# Substitutions in a minibinder against a Pseudomonadota virulence factor

The target was a virulence factor from Pseudomonadota.

Target sequence: MDRTLIVFDMDTHCLEQRYHNSSWRNAYADIQRVLKQYGFTNIQGTVYLSEIGIKQAHGTLALQDVAARFEWFASCASNIQFYELKDDFNAQFIVEGVQRARQRFNQAIEDLRIELLDAGLPETKVEEIISKRKFSLQYAQENKMLPE

Starting binder sequence: SSEEAELIALLLEIAVYFLDAGMAGLPLEEYKEMYEIAKPLKKLAEELKAKYERKVEESGDPEILRLFVAAIVAEHSFNQFLNIARNEIRKHQ

All structures and effects described here were computed, and none was measured by experiment.

Trial 1. D20W and N79K were introduced together. Binder D20, in helix 1, had formed a hydrogen bond with target Q44 and a salt bridge with R102, while binder N79, in helix 3, had hydrogen-bonded to target D9. The verdict on the pair was reduced predicted binding. The variant could not be placed reliably on the target. Tryptophan cannot keep a salt bridge, and lysine may have been too long to replace asparagine despite its suitable charge, but the two effects were not separated.

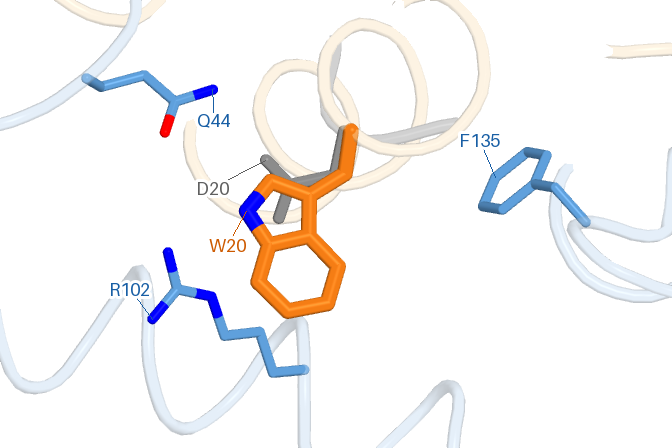
D20W with target Q44, R102 and F135, showing the old side chain in gray, the new one in orange and target residues in blue. Throughout, dashed lines are the polar contacts of just the one model drawn; the discussion ignores those that don't recur across predictions.

Trial 2. A24E placed an acidic side chain at a helix 1 position that had made no consistent contact with the target. The substitution proved unfavorable for predicted binding, and the starting design remained the parent sequence. No dependable binding mode emerged, and the contacts did not explain the loss.

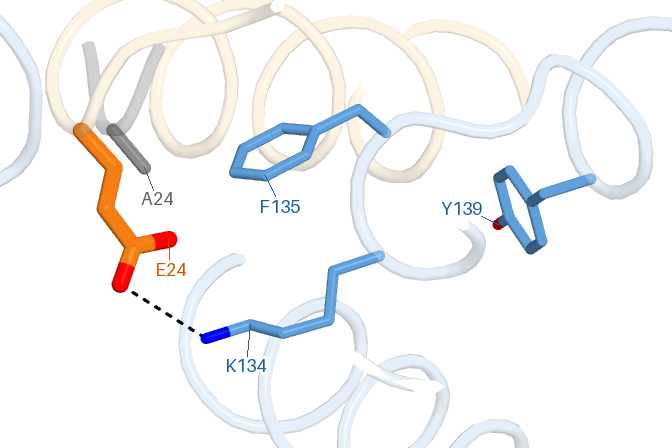
A24E with target K134, F135 and Y139.

Trial 3. Q80W replaced a helix 3 glutamine that had hydrogen-bonded to the backbone of target M10. The variant showed a large loss of predicted affinity. Its position on the target was uncertain. A rigid indole ring probably could not reach the backbone as the slender amide had, and may have crowded this target loop.

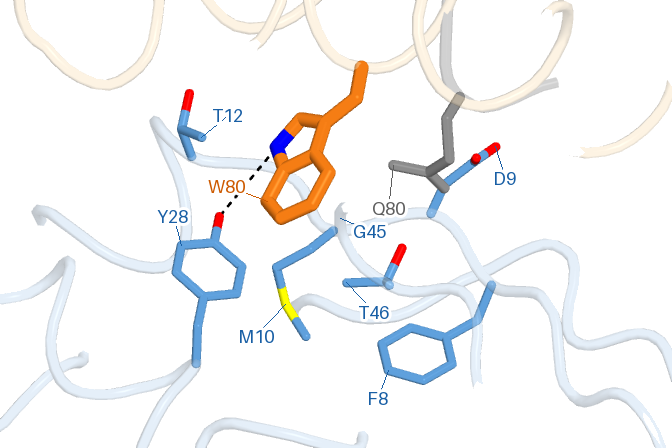
Q80W with target F8, D9, M10, T12, Y28, G45 and T46.

Trial 4. N87D altered a helix 3 residue that had rested against target H13 and hydrogen-bonded to E16. The verdict was weaker modelled binding, with no well-defined complex. Aspartate resembles asparagine in size, but it lacks the amide hydrogen-bond donor and carries a negative charge, so repulsion from target E16 was a likely cause.

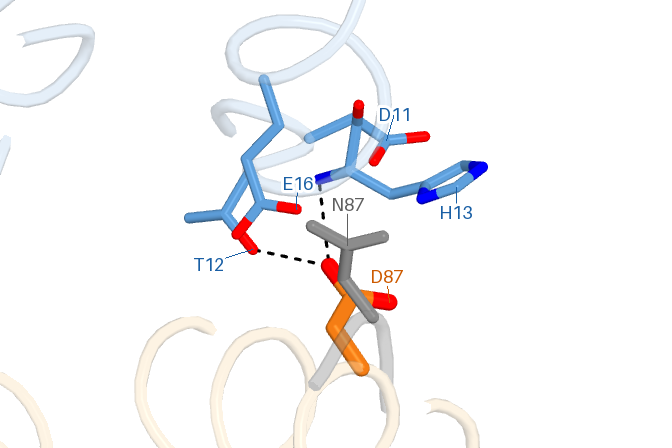
N87D with target D11, T12, H13 and E16.

Trial 5. K49A shortened a helix 2 lysine that had only grazed target Q81 and Y83. The substitution counted as a setback for predicted binding. The variant had no reliable placement, and the removal of such marginal contacts offered little explanation.

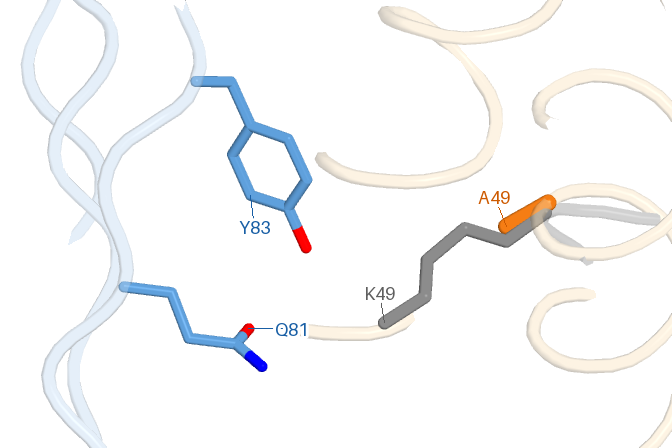
K49A with target Q81 and Y83, with the variant superimposed on the pose of the parent sequence.

Trial 6. V69W enlarged a helix 3 residue that had sat against target L85, F89 and I94. Predicted affinity fell sharply, and no convincing complex was obtained. Valine appeared to fit this hydrophobic patch closely, leaving too little room for tryptophan even though both are nonpolar.

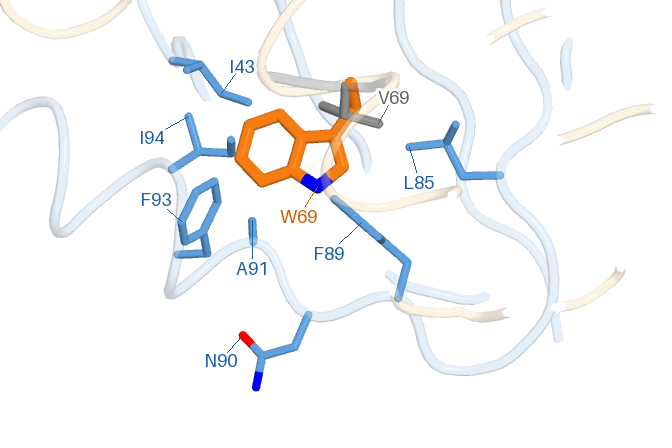
V69W with target L85, F89, F93 and I94, with the variant superimposed on the pose of the parent sequence.

Trial 7. R66Q replaced a helix 3 arginine that had lain against target F89 and F93. The verdict was improved predicted binding, and the variant became the parent sequence. Q66 kept the contact with F93 and formed a hydrogen bond to the backbone of target N90. The binder also shifted, bringing its I14 against target L146 and its Y17 against target A140 and M145. A shorter, neutral amide probably suited a site where aromatic rings border an accessible backbone, although the new packing may also have contributed.

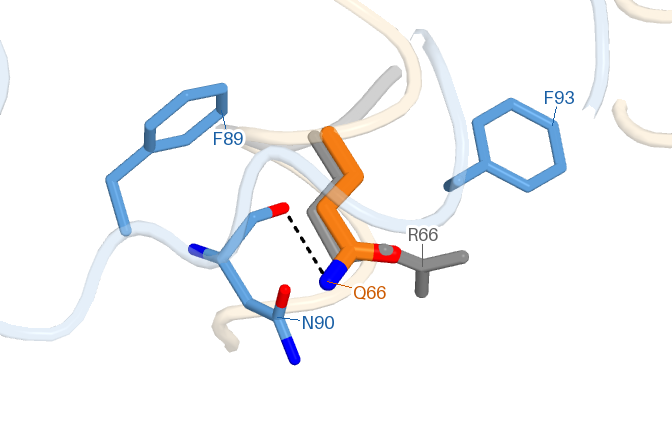
R66Q with target F89, N90 and F93.

Trial 8. A24E was tested again, now in the R66Q background, where binder A24 touched target F135. The substitution was detrimental to predicted binding. E24 found no lasting partner, and the contacts of binder I14 and Y17 with target L146, A140 and M145 disappeared. Glutamate thus fared worse than alanine in both backgrounds, which suggested that a longer, charged side chain was poorly accommodated here whether or not the position touched F135.

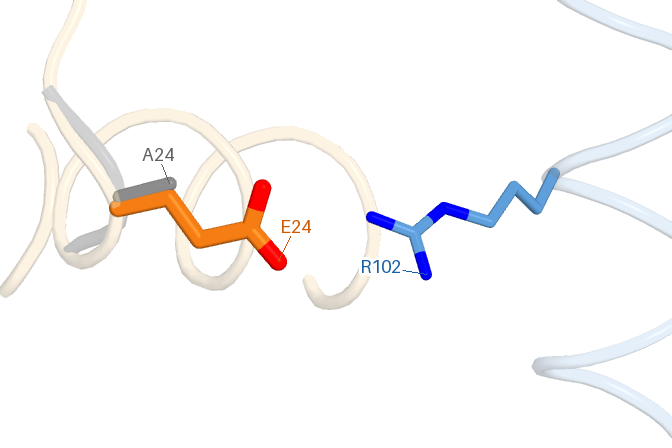
A24E with target R102, with the parent binder superimposed on the pose of the variant.

Trial 9. N83H changed a helix 3 asparagine that had made only faint contact with target T12. The variant lost predicted affinity. H83 brushed target M10 and T12 without forming a hydrogen bond. The ring may have been awkward beside this stretch of the target, but the contacts gave no clear reason.

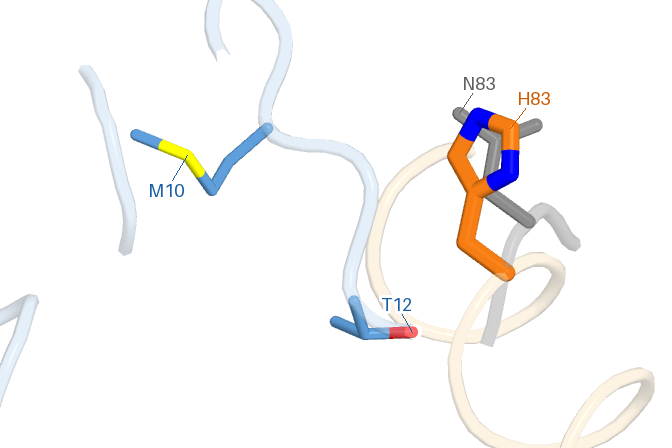
N83H with target M10 and T12.

Trial 10. E33I and G60S were combined. Binder E33, in helix 2, had leaned on target L137, while binder G60, in a loop, had no regular partner on the target. The verdict on the pair was a decline in computed binding. I33 still touched L137 and S60 came marginally within reach of target K86, but binder I14 and Y17 lost their contacts with target L146, A140 and M145. Either substitution could have disturbed the seating of helix 1.

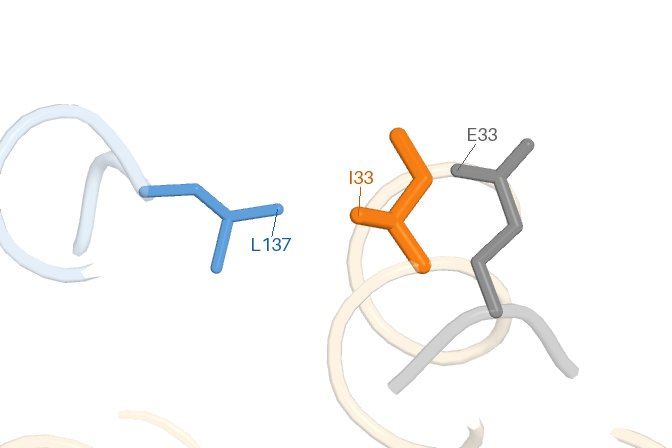
E33I with target L137.

Trial 11. Q66L replaced the binder glutamine that had hydrogen-bonded to the target N90 backbone and touched F93. The substitution was highly unfavorable for predicted binding. L66 nestled against target F89, F93 and I94, but could not form the hydrogen bond, and the binder moved. Binder E13 gained packing against target R104 but lost its salt bridge to R100, and the binder I14 and Y17 contacts with target L146 and A140 were lost. Of arginine, glutamine and leucine, only glutamine bonded to N90, suggesting that this interaction mattered more than additional hydrophobic contact.

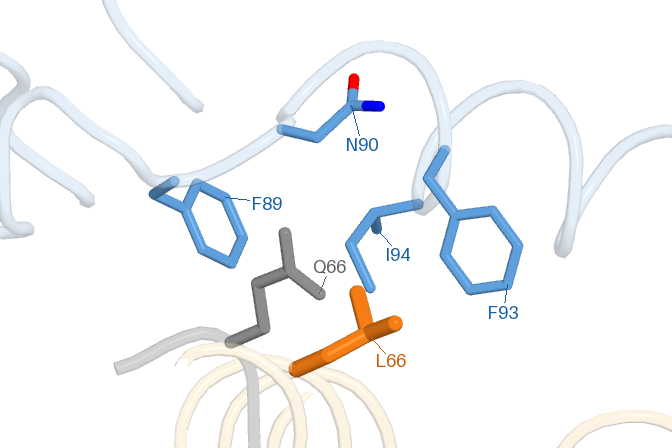
Q66L with target F89, N90, F93 and I94.

Trial 12. L12W enlarged a helix 1 residue that had rested on target I94 and G97. The variant suffered a large drop in predicted affinity. W12 kept those contacts and reached target F93, and binder E88 and R90 formed salt bridges with target R25 and E16, respectively. However, binder Q66 lost its hydrogen bond to target N90, and binder L67 and M23 came away from target F93 and R25. The indole probably displaced neighboring binder residues, at a cost that the new salt bridges did not offset.

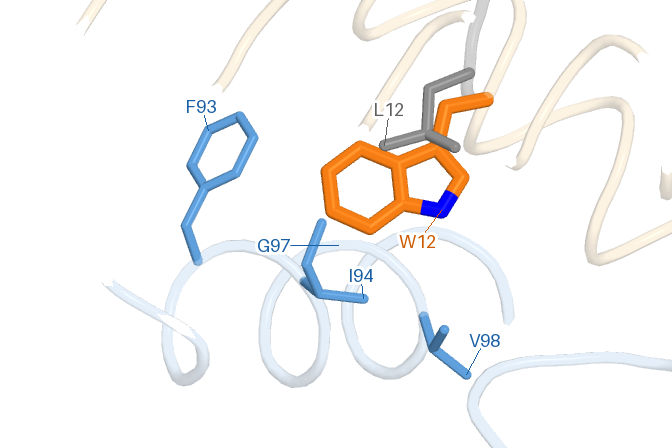
L12W with target F93, I94, G97 and V98.

Trial 13. E30L and S77K were introduced together. Binder E30, in helix 2, had touched target S136 and hydrogen-bonded to the L137 backbone, while binder S77, in helix 3, had made slight contact with target Q44. The verdict was greatly reduced predicted binding, with no trustworthy docking arrangement. Leucine could not supply the side-chain hydrogen bond, and lysine may have crowded the target near Q44, but neither was tested alone.

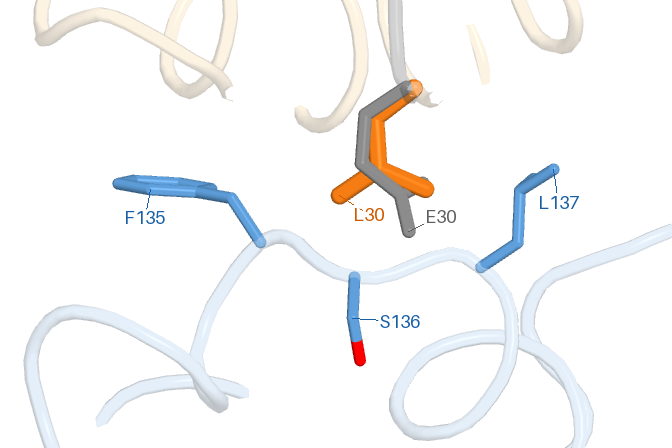
E30L with target F135, S136 and L137, with the variant superimposed on the pose of the parent sequence.

Trial 14. S77E placed glutamate at the binder serine that had skimmed target Q44. The substitution was severely damaging to predicted binding, and the geometry of the complex remained unresolved. Both lysine and glutamate had now appeared here in much poorer variants, which pointed to limited space or intolerance of either charge, although only the effect of glutamate was isolated.

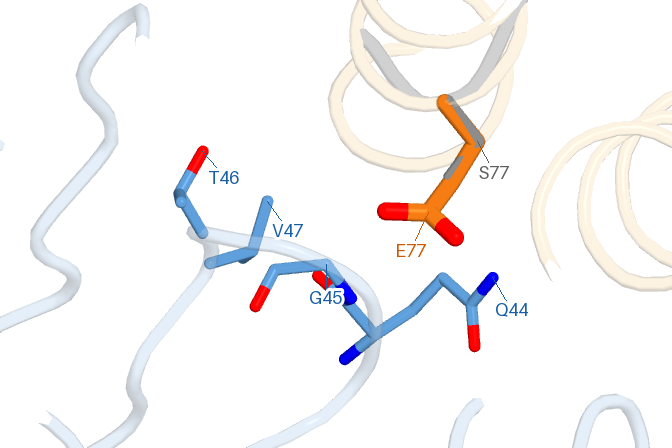
S77E with target Q44, G45, T46 and V47, with the variant superimposed on the pose of the parent sequence.

Trial 15. V16A and H76N were combined. Binder V16, in helix 1, had touched target Q44, V98 and A101. Binder H76, in helix 3, had lain against target V7, F8 and V47 and hydrogen-bonded to T46 and the F8 backbone. The variant showed a large gain in predicted affinity and became the parent sequence. A16 touched Q44 and hydrogen-bonded to it through the binder backbone. N76 retained the histidine's hydrogen bonds, added one to the T46 backbone and rested on T46 and V47. Binder I72 and V73 gained contacts with target V7 and V47, respectively, and binder N83 bonded to target D9. Contacts of binder I14, Y17 and F18 with target M145 and L146 were lost and were evidently dispensable. The smaller side chains probably let the helices settle closer to the target, but neither substitution could be credited alone.

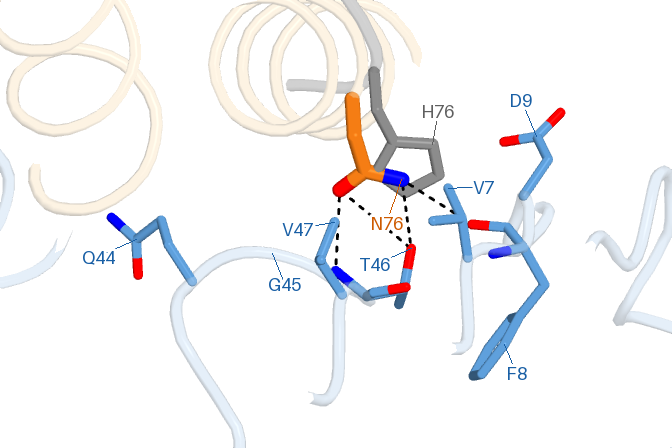
H76N with target V7, F8, D9, Q44, G45, T46 and V47.

The best design carried V16A, R66Q and H76N. Its interface was modelled with confidence, and its predicted binding was far better than that of the starting design.

Final binder sequence: SSEEAELIALLLEIAAYFLDAGMAGLPLEEYKEMYEIAKPLKKLAEELKAKYERKVEESGDPEILQLFVAAIVAENSFNQFLNIARNEIRKHQ

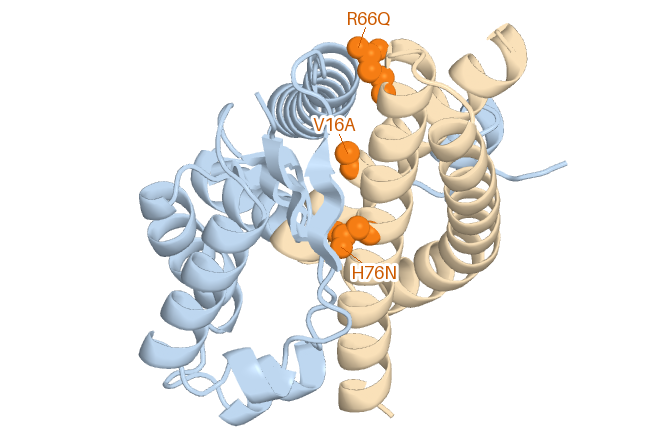
The final complex, with the target in pale blue, the binder in pale orange and the side chains that differ from the starting design as orange spheres.

Overall, the predictions favored an interface carried by binder helices 1 and 3. Its hydrophobic part used modest aliphatic side chains at binder positions 12, 69, 70, 72 and 73 against target L5, V7, V47, L85, F89, F93 and I94. Its polar part used neutral amides: binder Q66, N76 and Q80 bonded to the target backbone, N79 and N83 to target D9, and N87 to target H13 and E16. Binder D20 bonded to target Q44, while the untested E13 and K91 paired with target R100 and R104 and with target E16, respectively. Small residues were favored at binder positions 24 and 77, and at 16 in combination with N76. The predictions argued against tryptophan at binder positions 12, 69 and 80, acidic residues at 24, 77 and 87, histidine at 83, alanine at 49, and trading the hydrogen bond at 66 for hydrophobic contact.